The target was a PH (Pleckstrin Homology) domain-containing protein from Jatrophihabitans sp. GAS493.

Target sequence: MVCALTLFISISISKRRWSRIPTFVPAGGWGAVCVDARSRYAWRGMLLESSGLRLVTAKGMTVGTLSWRDIAETDVGAVTVANTVVSHVGLILTLKTGRTLQFLFPSPTTMMTYPSGLALRAASEIDRRRGAAIPSDFVWPQE

Starting minibinder sequence: MEEKFAEALRLAERVRDPELRRDHRKALRRLQRVYRRAKGTGDEAEVERLFDELFRALMEQLASQ

Predicted complex (target, then binder):
């Protein structure tokens, strides 16, 4: 049984370790701490930029990027953490290659829960930026 | 449960941000399909838990706008 003190200390350490992620968000950007659900211990900062999303370590070092053009679909739904049977509401990105990436968004308060509102916010922020980055044909309104 | 999905989808139309409205609708419809396949199985409780999380997020969004 994990005692309340051990749990409190663990939450505090996680909050401190990941507290810098907001400072890495570019102006007009959006960011959050996330967990790559398909990879054990793959906590990341997710930073949404004009050109795409960037995954970073707690210290802000880039570990991966994905341009907006590489994403075919953004969904929110059941995401199962690797090697578990427990599902949470998370973000599902379908790439144009057909590959999927799945993320959970820990609560910044507890770091142990995954509120669905954060996944929904992340999805909307991605879709808004992806839509703005993809050129559209401009047609004067006719009707 | 079907009544709950119908009410949530109706409320999702009140989300003002179009991208967020679309994402709320998609998430609810996706979970509704999962529910229909899980009906009569041991997975119904898990679907209900996930619905409650989505519904809470929806109600918080509506309250904030």
């Amino acid at each position: 049984m994990v005692c309340a003190l051990t749990l409190f200390i663990s939450i505090s350490i996680s909050k401190r370790r990941w507290s810098r992620i907001p400072t890495f968000v570019p102006a007009g950007g959006w960011g959050a701490v996330c967990v790559d659900a398909r990879s054990r211990y793959a906590w990341r900062g997710m930073l949404l930029e004009s050109s795409g999303l960037r995954l970073v370590t707690a210290k802000g070092m880039t570990v991966g990027t994905l341009s907006w053009r590489d994403i075919a679909e953004t969904d929110v739904g059941a995401v199962t953490v690797a090697n578990t049977v427990v599902s949470h509401v998370g973000l599902i990105l379908t790439l144009k290659t057909g590959r999927t990436l799945q993320f959970l968004f820990p609560s910044p308060t507890t770091m142990m829960t995954y509120p669905s509102g954060l996944a929904l916010r992340a999805a909307s922020e991605i879709d808004r930026r992806r839509g703005a980055a993809i050129p559209s044909d401009f047609v004067w309104p006719q009707e | 449960m079907e009544e709950k999905f119908a009410e949530a989808l109706r409320l999702a139309e009140r989300v003002r941000d179009p991208e967020l409205r679309r994402d709320h609708r998609k998430a609810l419809r996706r979970l509704q399909r999962v529910y229909r396949r899980a009906k009569g199985t041991g997975d119904e409780a898990e679907v209900e838990r996930l619905f409650d999380e989505l519904f809470r997020a929806l109600m918080e969004q509506l309250a904030s706008q």

All structures and changes in binding described here were computed predictions, and none was checked by experiment.

## Mutant 1: E53M

The first swap, E53M, replaced acidic Glu53 in the binder's third helix with a flexible, nonpolar methionine. The starting design served as the parent, meaning the best design so far, and it had no reliable placement on the target, so Glu53 had no identifiable partners. The predicted effect was negative. The mutant's placement was also uncertain, and the swap was dropped.

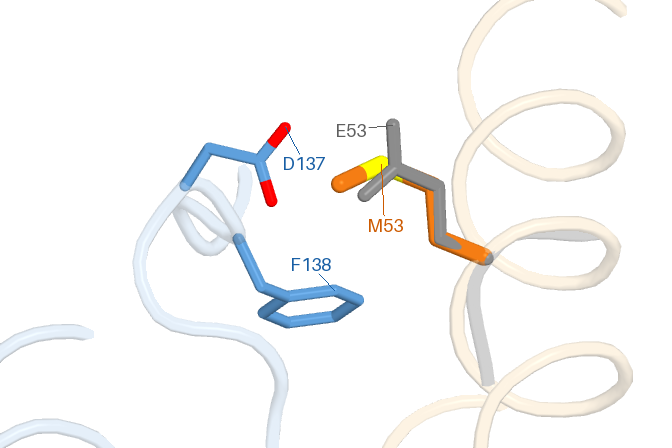
E53M near target Asp137 and Phe138, with the parent laid onto the mutant's pose, the old side chain in gray, the new one in orange and target residues in blue. In every panel, a dashed line is a polar contact in that particular model; a bond that most other predictions lack is treated as absent in the text.

## Mutant 2: E53D

E53D kept the charge of binder Glu53, whose partners were unknown, and shortened the side chain by one carbon. This too had a negative predicted effect, and no dependable contacts emerged. Since both methionine and aspartate fell short, glutamate's combination of charge and reach may have mattered.

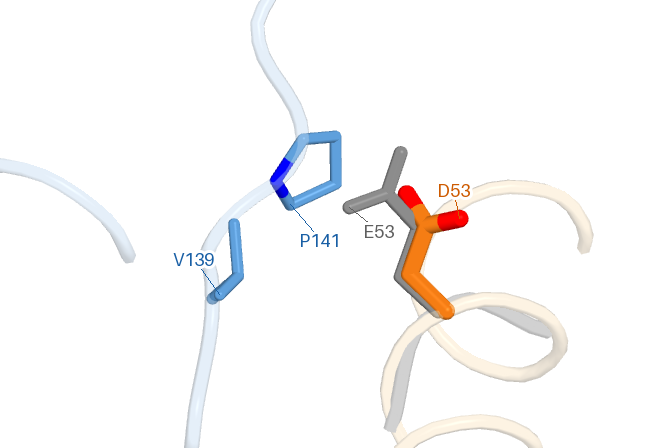
E53D near target Val139 and Pro141, with the parent overlaid on the mutant's pose.

## Mutant 3: L50Y

About one turn earlier in the binder's third helix, L50Y exchanged Leu50, which had no assignable contacts, for a larger aromatic residue with a polar tip. The predicted effect came out negative. Tyrosine may have been an awkward shape here, but the complex was too uncertain to show it.

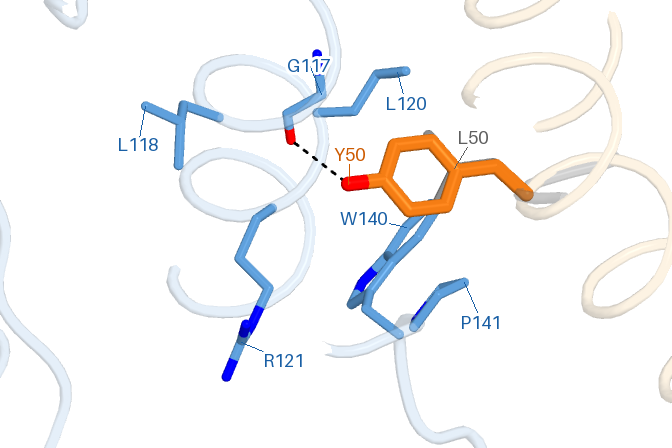
L50Y among target residues including Leu120, Arg121 and Trp140, with the parent overlaid on the mutant's pose.

## Mutant 4: K26A

In the binder's second helix, K26A cut the side chain of Lys26 back to a methyl group. What the lysine touched was unresolved. The swap had a negative predicted effect and left the docking unsettled. Alanine generally suits helices, so lost charge or reach seemed a likelier cause than a disturbed fold.

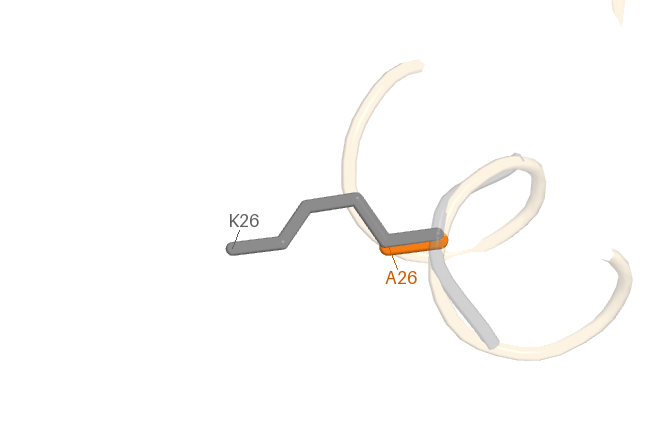
K26A with the parent overlaid on the mutant's pose and no target residue near enough to draw.

## Mutant 5: L50Q

L50Q put a polar amide in place of binder Leu50, still without known partners. The predicted effect was negative, with no trustworthy contacts to explain it. Taken with the tyrosine result, this suggested that the position preferred a medium-sized, wholly nonpolar side chain.

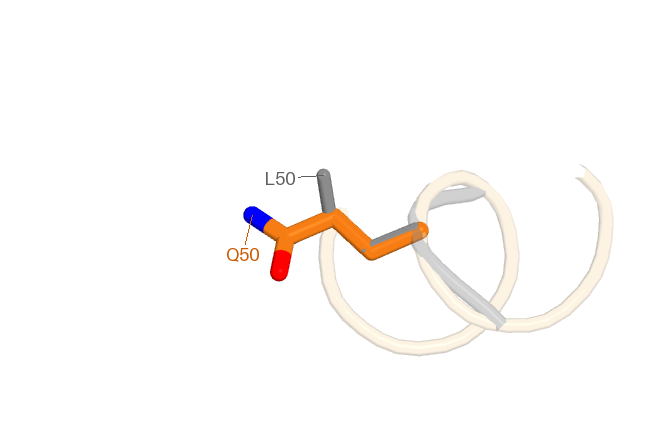
L50Q with the parent superimposed on the mutant's pose and no target residue within drawing range.

## Mutant 6: H24V

H24V traded the ring of His24, a second-helix binder residue with no established contacts, for a small branched side chain. Its predicted effect was negative, and the binder remained poorly placed. Valine branches close to the backbone and is a mediocre helix former, which may have contributed, as may the loss of the ring.

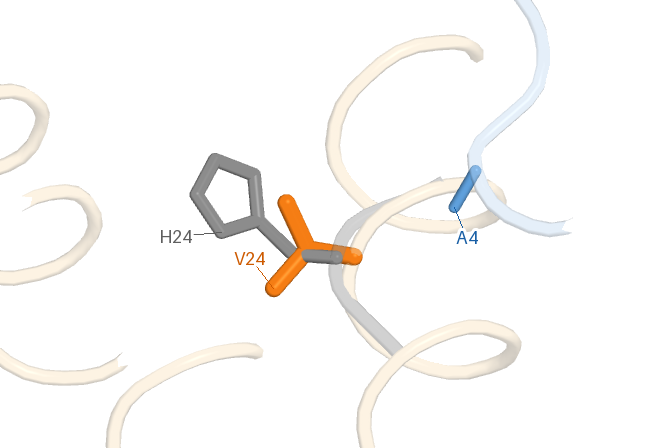
H24V near target Ala4, with the parent overlaid on the mutant's pose.

## Mutant 7: K26Q

K26Q removed the charge of binder Lys26, whose partners were undefined, while keeping a fairly long, polar side chain. The predicted effect was again negative. No firm contacts could be read for the glutamine, but the result hinted that length and hydrogen bonding could not stand in for a positive charge.

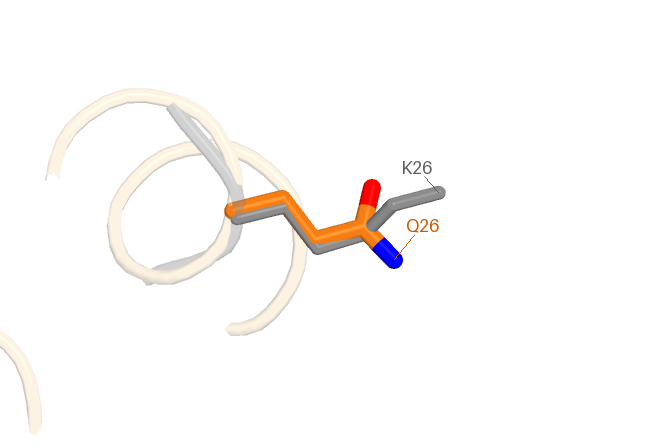
K26Q with the parent overlaid on the mutant's pose and no target residue close enough to show.

## Mutant 8: A57S

A57S added a hydroxyl group to Ala57 in the binder's third helix, another residue with no clear target neighbors. This small addition had a negative predicted effect. The serine's contacts were uncertain too, though its greater polarity and weaker preference for helices were both plausible costs.

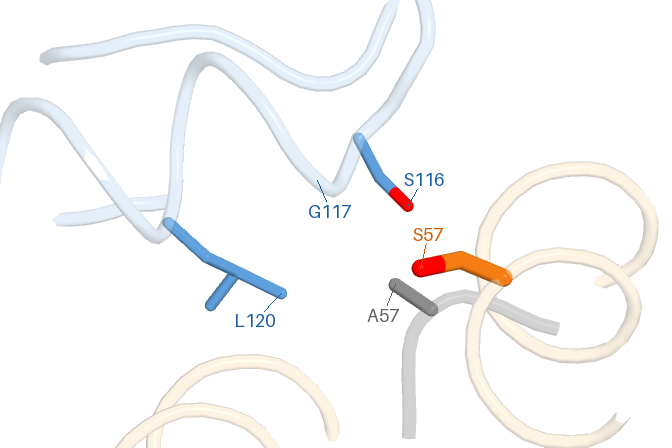
A57S with target Ser116, Gly117 and Leu120.

## Mutant 9: K26V

With K26V, a compact hydrophobic residue took the place of binder Lys26, for which no contacts had been established. The predicted effect was negative, and no convincing binding site appeared. Valine differs from alanine and glutamine in shape, so the missing charge remained the simplest shared explanation.

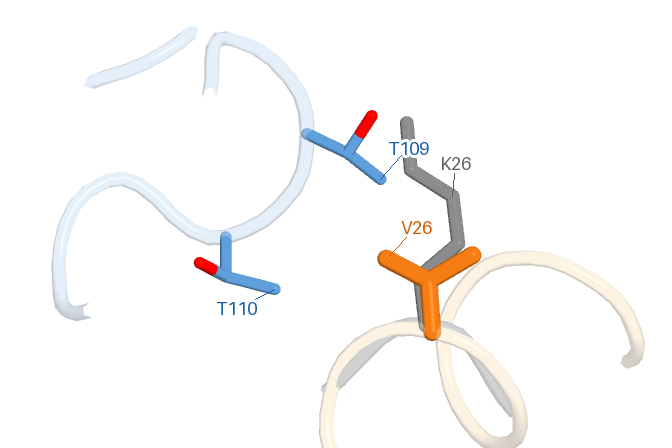
K26V near target Thr109 and Thr110, with the parent overlaid on the mutant's pose.

## Mutant 10: Q61N

Near the end of the binder's third helix, Q61N shortened Gln61 while preserving its amide. The glutamine had no known target partner. A negative predicted effect followed, with the complex still ill-defined. Asparagine is less comfortable in helices than glutamine, although the lost reach could equally have been responsible.

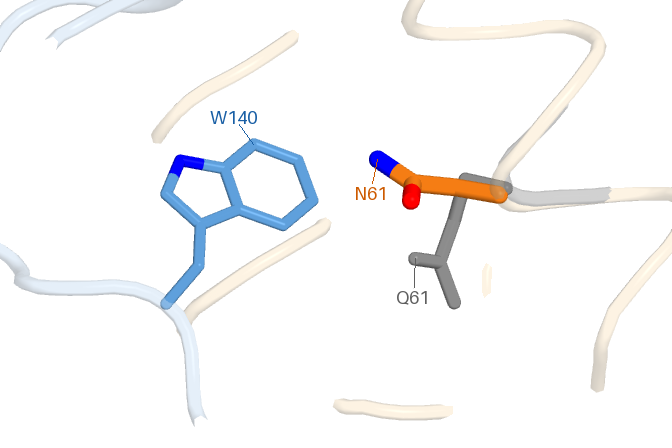
Q61N near target Trp140, with the parent superimposed on the mutant's pose.

## Mutant 11: K26S

K26S replaced binder Lys26, its contacts still undetermined, with a short polar serine. The predicted effect was negative and the placement stayed doubtful. Alanine, glutamine, valine and serine had now all fared worse than lysine, consistent with a need for a long, positively charged side chain.

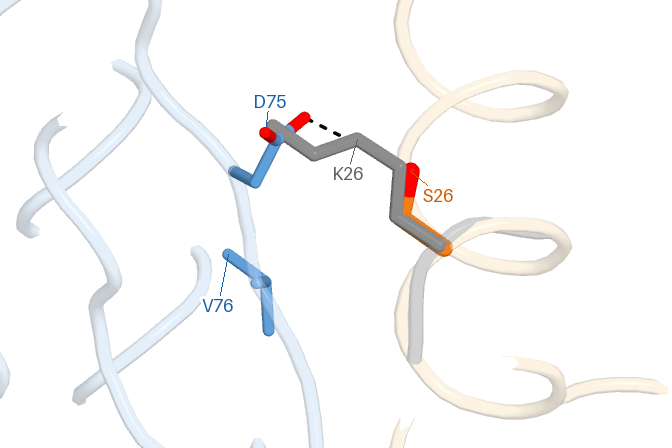
K26S near target Asp75 and Val76, with the parent overlaid on the mutant's pose.

## Mutant 12: R30A

One turn further along the binder's second helix, R30A stripped away the long, basic side chain of Arg30, whose partners could not be assigned. The predicted effect proved negative. Arginine can form salt bridges and hydrogen bonds that alanine's methyl group cannot, but neither complex was reliable enough to identify a lost interaction.

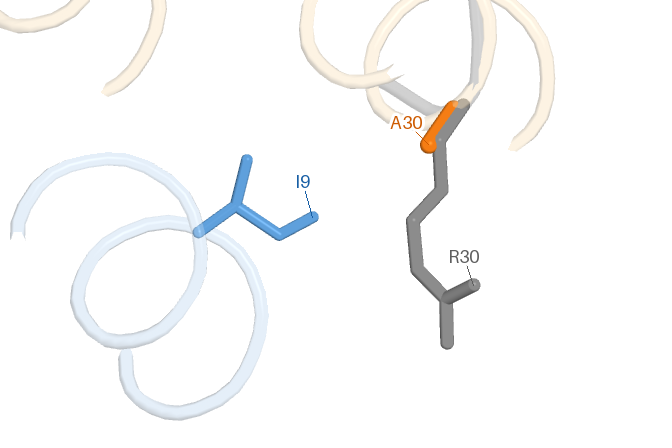
R30A near target Ile9, with the parent overlaid on the mutant's pose.

## Mutant 13: R30I

R30I put hydrophobic bulk in place of the same binder arginine, again with no defined contacts to start from. Here too the predicted effect was negative, and the docking remained ambiguous. With both a small and a large nonpolar residue falling short, arginine's charge may have counted for more than its volume.

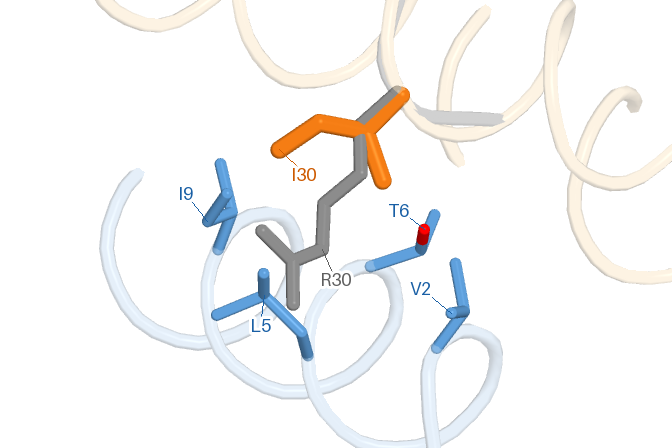
R30I near target Val2, Leu5, Thr6 and Ile9, with the parent overlaid on the mutant's pose.

## Mutant 14: Q61L

Q61L exchanged binder Gln61, which had no settled contacts, for a nonpolar, helix-friendly leucine. The predicted effect was negative, so the starting design remained the parent. The uncertain complex offered no explanation. Helix preference alone could not cover both leucine and asparagine, and perhaps glutamine's length and polarity were useful together.

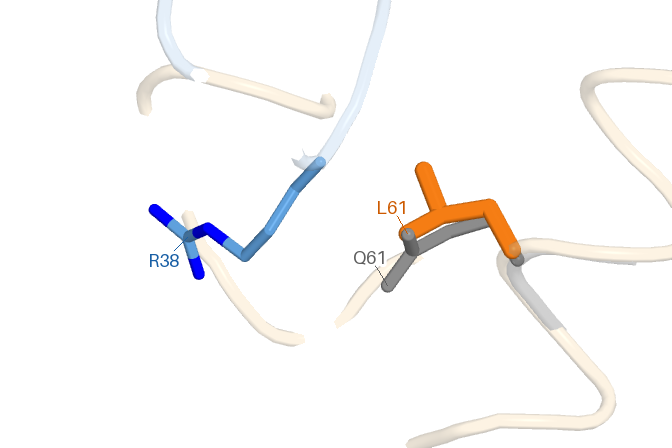
Q61L near target Arg38, with the parent superimposed on the mutant's pose.

## Mutant 15: D23H

D23H replaced the short, acidic Asp23 in the binder's second helix with histidine. Like the rest of the parent, the aspartate had no dependable contacts. The predicted effect was strongly positive, and this mutant became the new parent.

The binder now took up a well-defined position. Its His23 rested against target Thr74, on a strand, and Ala123, on a helix, while forming a hydrogen bond to target Asp127. An aspartate in that spot would probably have been repelled by Asp127. Histidine plausibly helped both by removing that charge and by supplying a flat ring that could pack and donate a hydrogen bond at once.

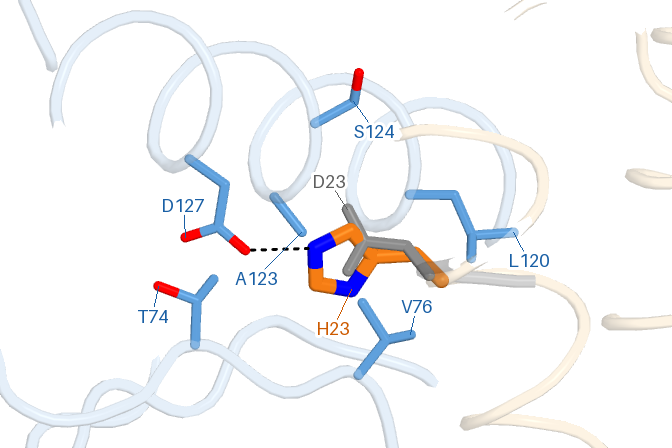
D23H with target Thr74, Val76, Leu120, Ala123, Ser124 and Asp127.

## Mutant 16: E19A

E19A trimmed Glu19, near the start of the binder's second helix, to alanine. In the parent, this glutamate lay against target Ser124 and close to the like charge of target Asp127. The predicted effect was strongly negative.

The mutant could no longer be placed reliably. Removing an acid next to another acid might have been expected to help, but the glutamate's packing, or some other contribution, apparently outweighed any repulsion.

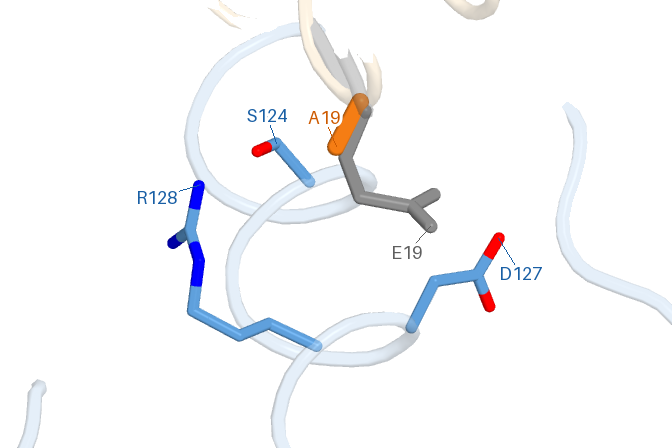
E19A with target Ser124, Asp127 and Arg128, with the mutant laid onto the parent's pose.

## Mutant 17: E19K

E19K reversed the charge of binder Glu19, keeping a long side chain where the parent touched target Ser124 and approached Asp127. The swap had a large negative predicted effect, and the defined binding position was lost.

Lysine could in principle have paired with Asp127, but the same target helix also carried Arg128. That basic neighbor may have made an acid the better match, which would account for both the alanine and the lysine results.

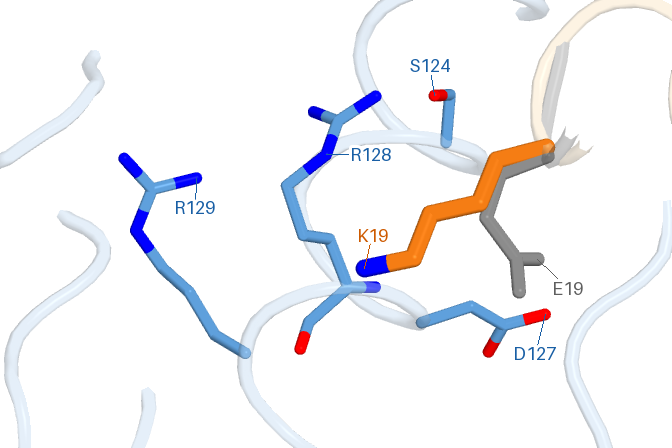
E19K with target Ser124, Asp127, Arg128 and Arg129, with the mutant laid onto the parent's pose.

## Mutant 18: A27F

In the middle of the binder's second helix, Ala27 sat against target Val76. A27F enlarged its methyl group by a whole aromatic ring. The predicted effect was strongly negative, leaving the D23H design as the parent.

No credible arrangement of the complex remained. Alanine had probably allowed the helix to lie close to the target strand, with too little room for phenylalanine, however well its greasy character matched valine.

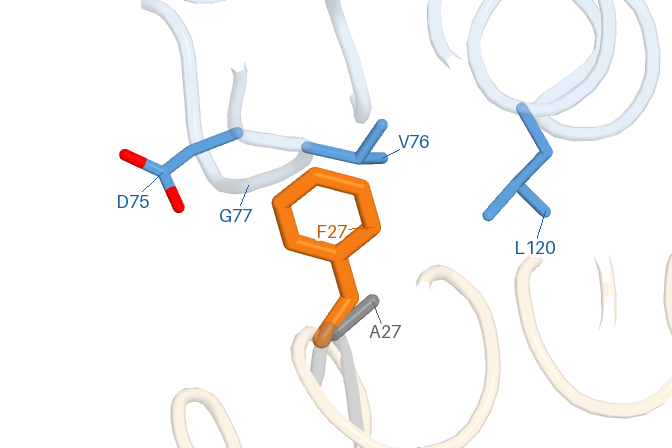
A27F with target Asp75, Val76, Gly77 and Leu120, with the mutant laid onto the parent's pose.

## Mutant 19: V34E

Further along the binder's second helix, V34E replaced Val34, which made no consistent contact with the target, with glutamate. The predicted effect was large and positive, and the swap was kept.

Glu34 only grazed target Ala78, which hardly explained so large a change. Elsewhere, however, Glu46 in the binder's third helix gained a hydrogen bond to target Ser87. The benefit may therefore have been indirect. Glutamate favors helices more than valine does and could have paired with nearby binder arginines, steadying the fold or adjusting how it met the target.

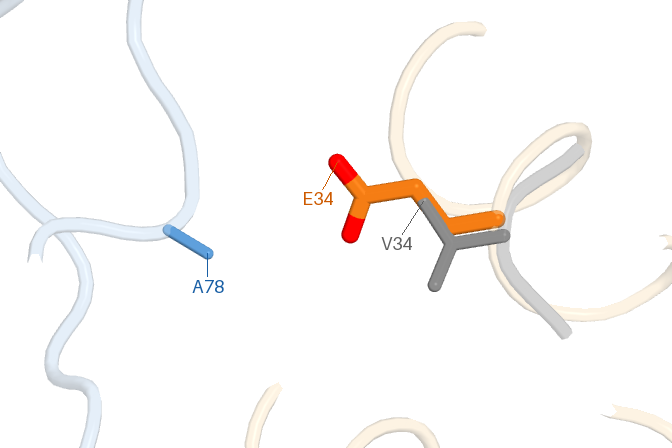
V34E with target Ala78.

## The resulting design

The best design overall carried two swaps, D23H and V34E. Their combined predicted effect relative to the start was strongly positive, and the interface was modelled with confidence.

Final sequence: MEEKFAEALRLAERVRDPELRRHHRKALRRLQREYRRAKGTGDEAEVERLFDELFRALMEQLASQ

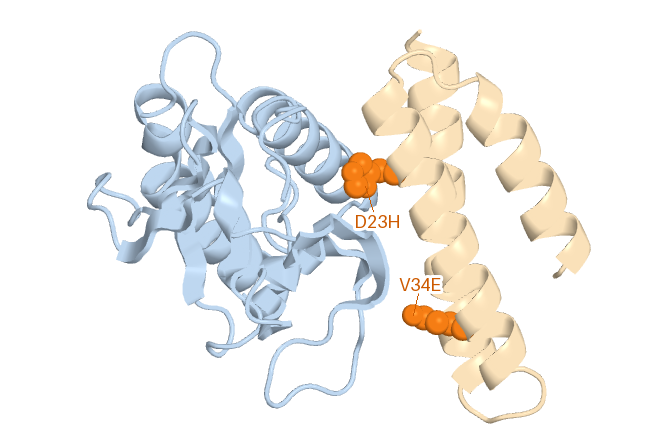
The whole final complex, with the target in pale blue, the binder in pale orange and the side chains changed by D23H and V34E as orange spheres.

## What this target wants from a binder

The predictions favored a helix lying across the target's Glu73 to Ala78 strand and the helix bearing Leu120 to Arg128, with basic side chains facing the site's acids. In the final complex, binder Arg22 formed a salt bridge with target Asp127, and binder Arg30 with target Asp75. Binder Lys26 paired with target Glu73 and Asp75 and hydrogen bonded to the backbone of Thr74. At binder position 23, histidine was much preferred to aspartate, fitting against target Thr74, Ala123 and Ser124 while bonding to Asp127. Glutamate was favored at position 19, where it lay against target Ser124 and Arg128 despite the nearby Asp127.

The nonpolar contacts appeared to need side chains of matching size. Binder Leu20 and His24 covered target Leu120, and the small Ala27 met target Val76. From the third helix, Leu50 nestled against target Ser87, His88 and Val89, Leu54 against Val89, and Ala57 against Ser116. Binder Glu46 and Arg49 added hydrogen bonds to target Ser87, and Glu53 bonded through its backbone to target Ser116. At the rim, glutamate was favored over valine at binder position 34 despite making little contact.

The predictions argued most strongly against aspartate at binder position 23, a bulky ring at 27, and removing or reversing the charge at 19. They also disfavored neutral replacements for Lys26 and Arg30, along with the swaps tried at His24, Leu50, Glu53, Ala57 and Gln61. Those comparisons were made before the binder had a defined position, so the final contacts could suggest reasons for some of them but could not confirm any.